# A helical minibinder against a Bizionia prophage protein

The target was a prophage protein from Bizionia paragorgiae, or possibly one domain of it.

Target sequence: MSNLNRKQALVPKMYCRFFGHQYQVSKQVTEFVYEYKCCKCKKEVTTNSKGGLTELTTQSREINAVLEHIHYRRQLKIKGAPIAE

Starting binder, 84 residues: LRELMMLARMYVRDMDRVGRQLKKAKGSKEKRRLIRILRNYIKKVLRTIRQILAMDDPSIDFDILDMYAMRAAKNHTIIQEALN

Folding the sequences together gives this model.
């Protein structure tokens, strides 16, 4: 019966449930906040407030976009003001 | 700018209050209701921050905006923990 052989090709989400995710950085949002994507199941995660990872949802993507914008504007202000180095 | 910063502070205060309620919630109905409300406050905070950022005002306090956005991220984590 060939159906069992086809089920040995795991759906990526099931593979990651049994073997874990393999995350690669997909975007640096700030110096401390990153977005990642699993190269197997394509699940996306981001840095949470506790130093771990949490699911990258539509709303967390919106939050990260705002953080990125604030970081950009803050960096422009810092580079324009102090001569530190 | 002052009016938008006050609005952002008010939304962040209310957002954090709902987040604390969600952490204490015990029933699935109460959790779903609070999650919906909390998501809406997060949206209001982000919208208000974007409005502030659209102003090209040199007096904008980016550290305060960063704090507000990080508080939104903390509350989103609370939502995700409540769903798990």
């Amino acid at each position: 019966m060939s159906n069992l052989n086809r089920k040995q090709a795991l759906v990526p989400k099931m593979y990651c449930r049994f073997f874990g995710h393999q995350y690669q950085v997909s975007k640096q949002v700030t110096e401390f906040v990153y977005e990642y994507k699993c190269c197997k199941c394509k699940k996306e995660v981001t840095t949470n407030s506790k130093g771990g990872l949490t699911e990258l949802t539509t709303q967390s993507r919106e939050i990260n976009a705002v953080l990125e914008h604030i970081h950009y504007r803050r960096q422009l202000k810092i580079k324009g003001a102090p001569i530190a180095e | 700018l002052r009016e938008l910063m006050m609005l952002a502070r008010m939304y962040v205060r209310d957002m954090d209050r709902v987040g604390r309620q969600l952490k204490k919630a015990k029933g699935s109905k109460e959790k779903r209701r609070l999650i919906r409300i909390l998501r809406n406050y997060i949206k209001k905070v982000l919208r208000t921050i974007r409005q502030i950022l659209a102003m090209d005002d040199p007096s904008i306090d980016f550290d305060i905006l960063d704090m507000y956005a990080m508080r939104a991220a903390k509350n989103h984590t609370i939502i995700q923990e409540a769903l798990n």

The site followed a helical stretch of the target from Gln59 to Lys77 and took in neighbouring strands and loops. Ile63, Val66, Leu67 and Ile70 formed a hydrophobic stripe, with Arg73, Arg74 and Lys77 at one end. The binder lay against it mainly through its second and third helices. All structures and binding effects described here were computed, and none was measured.

## Along the target's helix and neighbouring strands

The first design changed leucine 53 to threonine in the binder's second helix, which in the model left it no better or worse at binding. Leu53 had packed against the target's His69 and Ile70. The shorter threonine lost Ile70 but kept His69 and a backbone hydrogen bond to Arg73, while the binder's Pro58 gained one to Lys77. The starting design stayed.

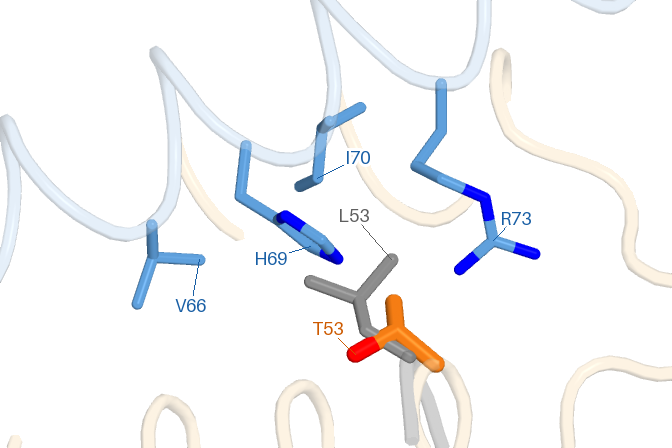
Leucine 53 to threonine, with the old side chain in gray, the new one in orange and the target's Val66, His69, Ile70 and Arg73 in blue. The close-ups each come from a single predicted structure, whose polar contacts are dashed; some don't hold up in repeat predictions, and the text doesn't count them.

With arginine 39 changed to glutamine, earlier in the same helix, predicted affinity was on par with the start. Both residues rested against the target's Gln59 and made a backbone hydrogen bond with it, so the positive charge seemed dispensable.

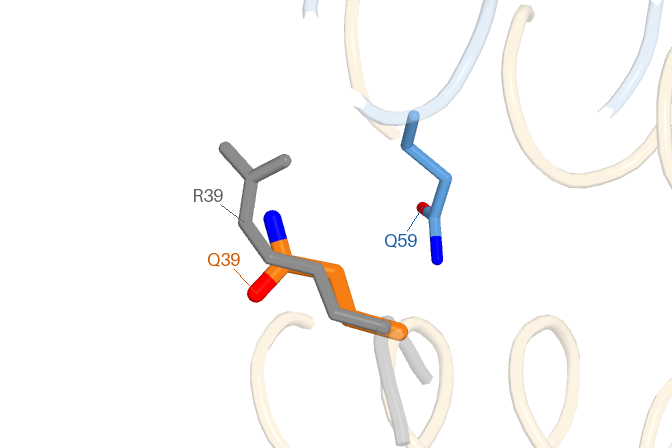
Arginine 39 to glutamine, beside the target's Gln59.

Swapping alanine 73 to leucine, in the third helix, gave predicted binding that surpassed the starting design's. Alanine had only grazed the target's Ile63. Leucine packed against both Ile63 and Ser49, and the binder's Thr77 came to rest on Asn48. The larger hydrophobic side chain probably filled space between the target's helix and the adjacent loop. This became the best design so far, and Leu73 was carried forward.

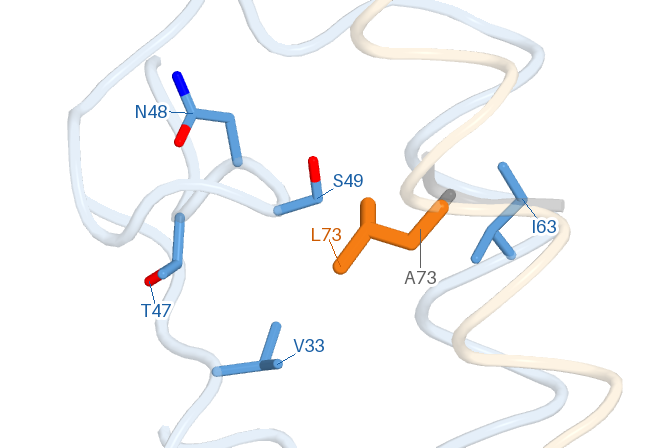
Alanine 73 to leucine, among the target's Val33, Thr47, Asn48, Ser49 and Ile63.

Changing glutamate 81 to proline, near the end of the third helix, came out even with that design in predicted affinity. A salt bridge to the target's Lys50 gave way to a backbone hydrogen bond with Thr54. The binder's His76 lost its hydrogen bonds to Thr57 and Gln59, which bonded instead to its Gln80 and Arg39, respectively. Gln80 also traded packing on Thr54 for a backbone bond. These gains and losses may have cancelled, and Glu81 stayed.

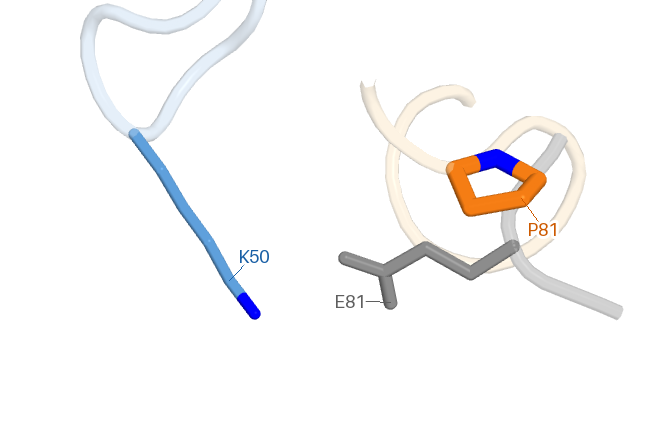
Glutamate 81 to proline, near the target's Lys50.

## Around the target's His69 and Arg74

In the model, swapping aspartate 63 to glutamate, early in the third helix, neither helped nor hurt binding. The longer acid preserved the salt bridge to the target's Arg74 and added some packing against it. Either length could evidently reach this flexible partner.

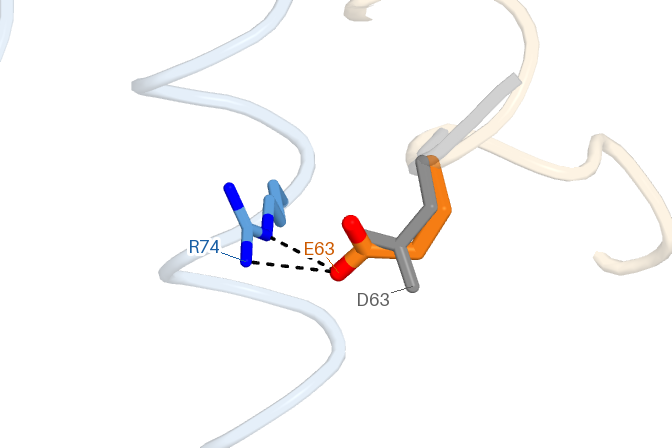
Aspartate 63 to glutamate, facing the target's Arg74.

The design changing arginine 50 to glutamine, in the second helix, had a computed affinity level with the best design so far. Glutamine packed on the target's Val66, as arginine had, and added a hydrogen bond to His69. Such bonds often gain little, because both partners must give up bonds to water.

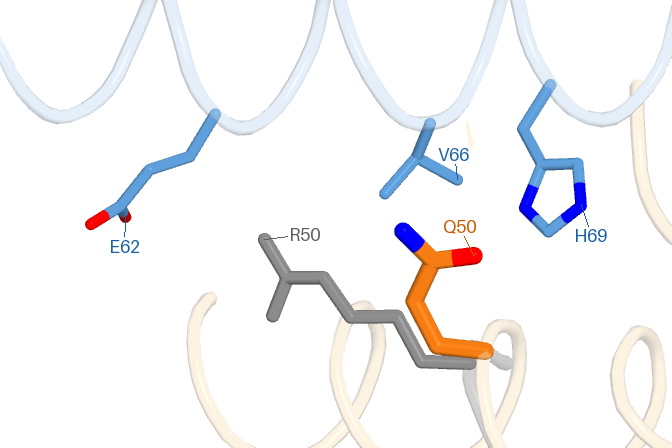
Arginine 50 to glutamine, with the target's Glu62, Val66 and His69.

Changing aspartate 66 to glutamate, in the third helix, gave predicted binding resembling that of the best design so far. Aspartate had scarcely reached the target's Leu67 and Ile70, whereas glutamate formed a salt bridge with Arg74. That arginine already paired with the binder's Asp63, so another acid may have had little to offer. Asp66 remained.

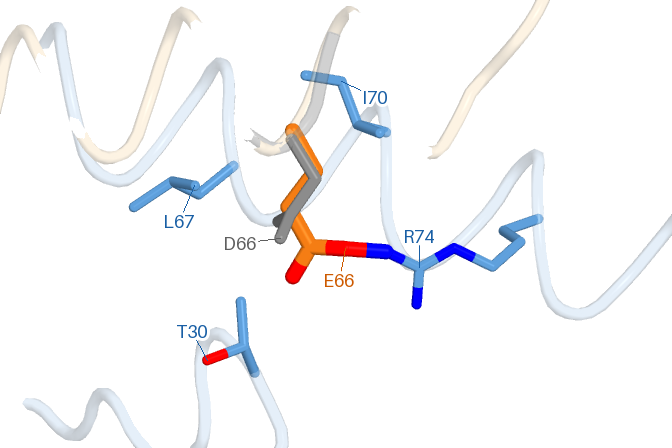
Aspartate 66 to glutamate, with the target's Thr30, Leu67, Ile70 and Arg74.

Swapping phenylalanine 62 to leucine, near the start of the third helix, came out even in the predictions. Like the ring, leucine lay against the target's Ile70, Arg73, Arg74 and Lys77, although the binder's Ile49 lost its packing on Ile70. Long basic side chains have nonpolar stems, and an aliphatic residue apparently covered them adequately.

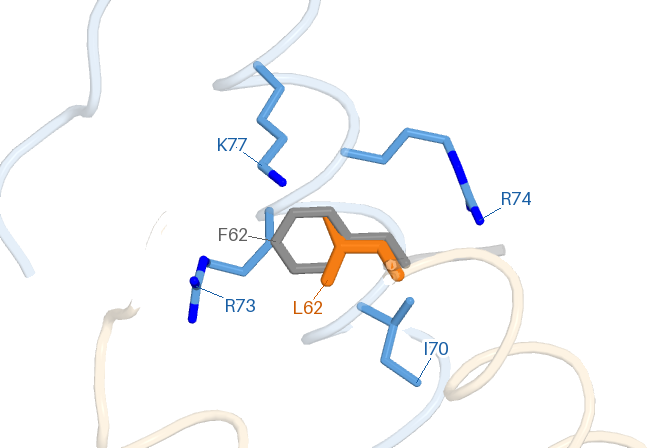
Phenylalanine 62 to leucine, against the target's Ile70, Arg73, Arg74 and Lys77.

Changing aspartate 63 to asparagine left modelled binding essentially where it was. The salt bridge with the target's Arg74 became a hydrogen bond. Taken with the glutamate design, this suggested that a neutral polar partner served about as well as an acid.

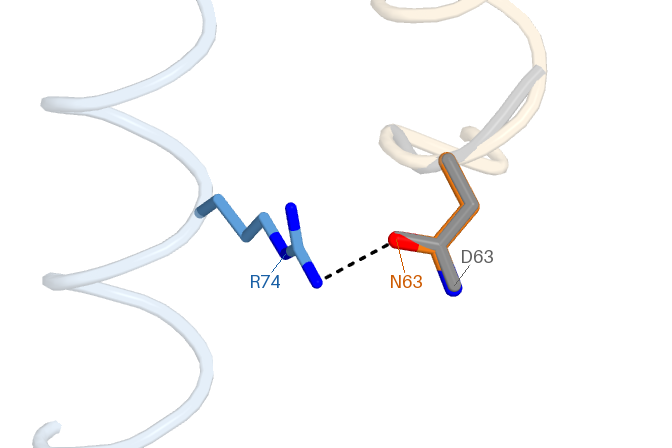
Aspartate 63 to asparagine, facing the target's Arg74.

## Over the target's Val66 and Ile70

With leucine 53 changed to methionine, computed affinity matched the best design so far. Methionine reproduced the packing on the target's His69 and Ile70 and the backbone hydrogen bond to Arg73. One medium-sized hydrophobic residue had simply stood in for another.

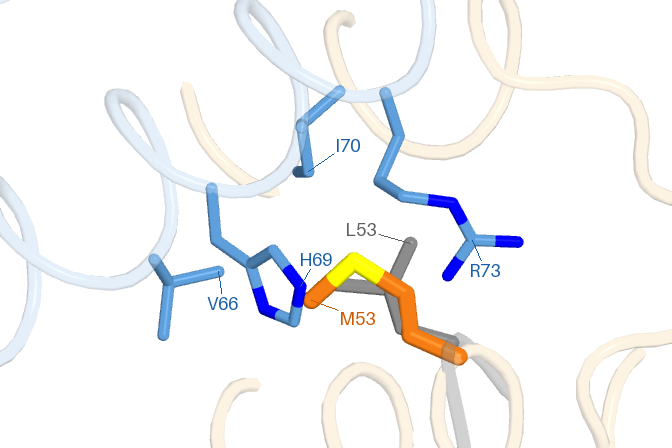
Leucine 53 to methionine, with the target's Val66, His69, Ile70 and Arg73.

The swap of leucine 65 to isoleucine, in the third helix, gave similar predicted binding to the best design so far. Both isomers packed on the target's Ile70, so the position of the branch seemed unimportant. The binder's Phe62 also gained a backbone hydrogen bond to Arg74, with no evident benefit.

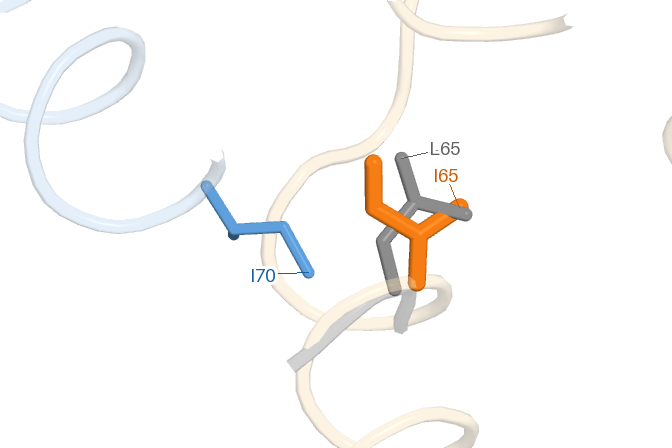
Leucine 65 to isoleucine, against the target's Ile70.

Changing phenylalanine 62 to glutamine came out level in predicted affinity. Glutamine packed on and hydrogen-bonded to the target's Arg73, but gave up Ile70, Arg74 and Lys77. The binder's Ile49 also lost its packing on Ile70, and its Leu53 lost the backbone bond to Arg73. The contacts did not explain why so much could go at so little cost. Phe62 stayed.

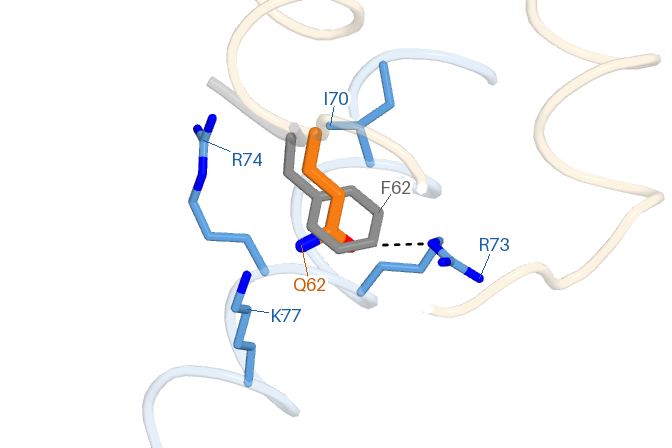
Phenylalanine 62 to glutamine, with the target's Ile70, Arg73, Arg74 and Lys77.

In the model, swapping arginine 50 to aspartate made the binder neither stronger nor weaker. The short acid only brushed the target's Val66, where arginine had packed. Since the charge was reversed as well, this side chain probably contributed little.

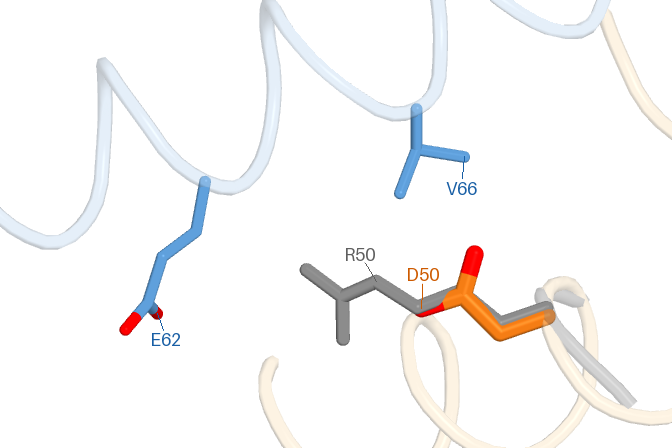
Arginine 50 to aspartate, near the target's Glu62 and Val66.

With leucine 65 changed to valine, predicted affinity was on par with the best design so far. Valine still reached the target's Ile70, though the binder's Ile49 lost its packing there and its Phe62 stopped packing on Arg74. Even a small hydrophobic residue seemed sufficient.

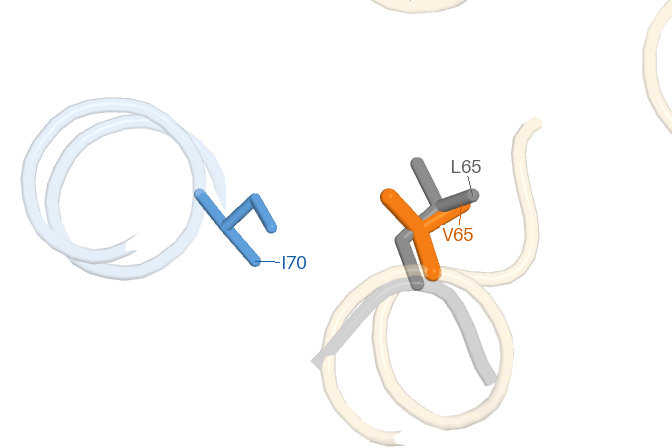
Leucine 65 to valine, against the target's Ile70.

Changing arginine 50 to glutamate gave computed binding much like that of the best design so far. As glutamine had, glutamate kept the packing on the target's Val66 and added a hydrogen bond to His69. Positive, neutral and negative side chains had all fared alike here, and Arg50 stayed.

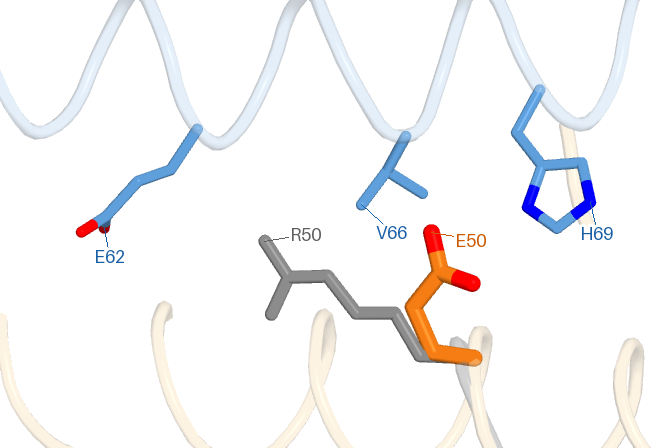
Arginine 50 to glutamate, with the target's Glu62, Val66 and His69.

## The flanks of the target's hydrophobic stripe

The design changing aspartate 66 to methionine came out ahead of the best design so far in predicted affinity. Where aspartate had made only glancing contact, methionine packed against the target's Thr30, Ile70, His71 and Arg74. Glutamate had also been longer without helping, so the gain probably came from reach combined with nonpolar character, which let methionine cover the surface between the helix and the Thr30 loop. Met66 joined Leu73 in the new best design so far.

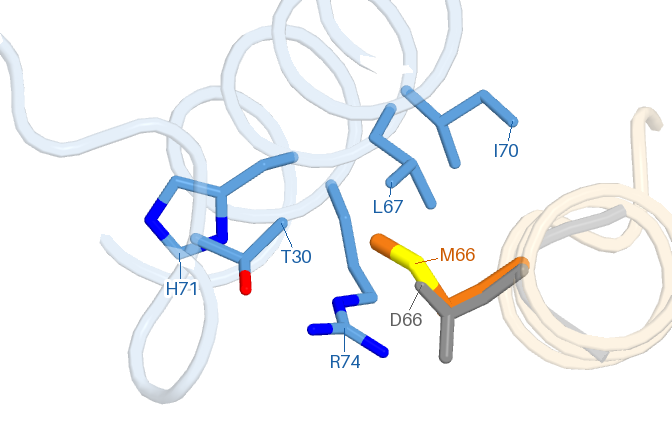
Aspartate 66 to methionine, among the target's Thr30, Leu67, Ile70, His71 and Arg74.

On that background, swapping leucine 53 to isoleucine left modelled binding about the same. Isoleucine kept the packing on the target's His69 but lost Ile70 and the backbone bond to Arg73. The binder's Ile49 and Phe62 also stopped packing on Ile70 and Lys77, respectively. Of the contacts at position 53, only His69 had survived every swap, suggesting that the others were dispensable.

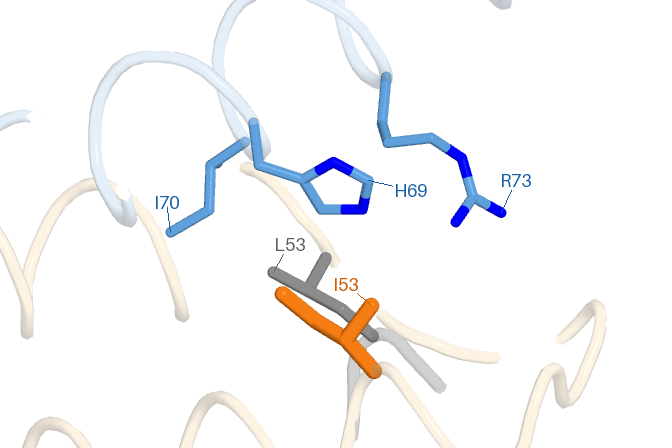
Leucine 53 to isoleucine, with the target's His69, Ile70 and Arg73.

With leucine 65 changed to methionine, computed affinity was comparable to the best design so far. Methionine packed on the target's Ile70, while the binder's Leu53 lost its own packing there. Like isoleucine and valine, it reached no new target surface, which may explain the even result.

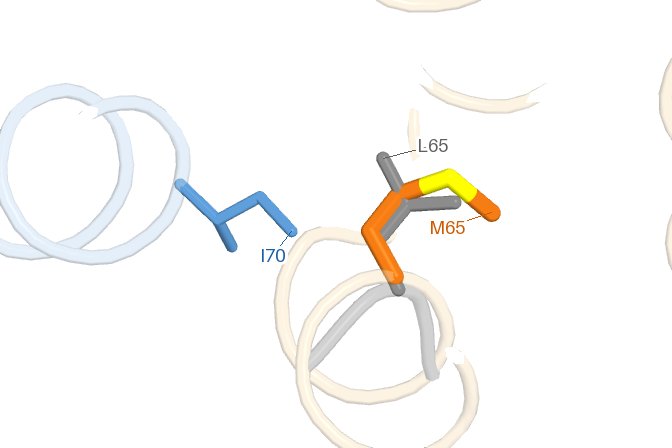
Leucine 65 to methionine, against the target's Ile70.

Changing lysine 74 to histidine, in the third helix, gave predicted binding resembling that of the best design so far. Histidine kept lysine's packing on the target's Ser49 and added a hydrogen bond to it, but the binder's Leu73 lost its packing on Asn48. The trade may have been neutral, and Lys74 stayed.

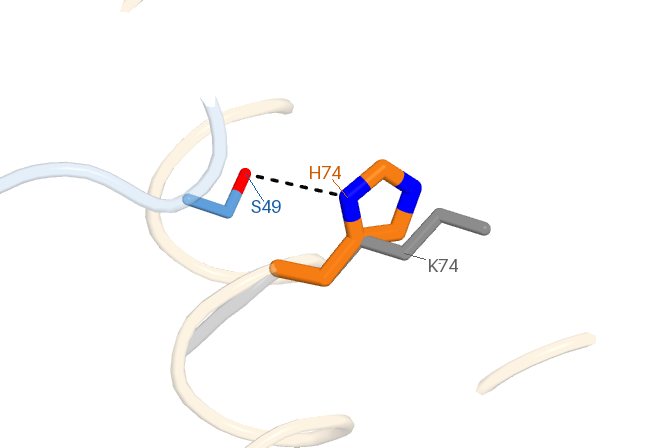
Lysine 74 to histidine, beside the target's Ser49.

## The complete interface

The best design overall carried two swaps, alanine 73 to leucine and aspartate 66 to methionine. It was predicted to bind far better than the start, with a confidently modelled interface.

Final binder: LRELMMLARMYVRDMDRVGRQLKKAKGSKEKRRLIRILRNYIKKVLRTIRQILAMDDPSIDFDILMMYAMRALKNHTIIQEALN

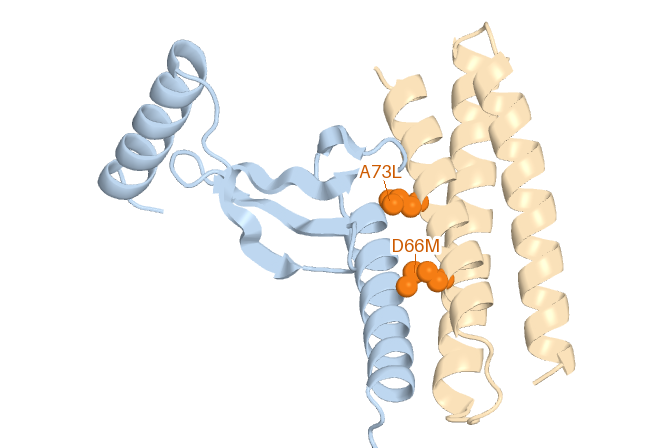
The whole final complex, with the target in pale blue, the binder in pale orange and the side chains that differ from the start as orange spheres.

## What this target wants from a binder

The predictions favored broad hydrophobic coverage of the target's stripe. The binder's Ile42, Leu46 and Ile49 ran along it from Ile63 to Ile70, while Ala69 and Met70 covered Leu67. At one end, the binder's His76, Thr77 and Gln80 hydrogen-bonded to the target's Ser49, Thr54, Glu55, Thr57 and Gln59. None of these positions was varied, so their importance was inferred from contacts alone.

The predicted gains came from sizeable nonpolar side chains where the binder had hardly met the target. Leucine at binder position 73 spanned the target's Ile63, Asn48 and Ser49, and methionine at position 66 reached from Ile70, His71 and Arg74 across to Thr30.

Elsewhere the models were permissive. Binder position 65 accepted every hydrophobic residue tried, 53 and 62 tolerated polar ones too, and 39, 50, 63, 74 and 81 did not need their original charges.

No swap was predicted to be clearly harmful, so the things to avoid were missed opportunities: a tiny residue at binder position 73, an acid at 66, and reliance on extra hydrogen bonds or salt bridges. The predictions favored filling underused space beside the target's helix over refining contacts that were already made.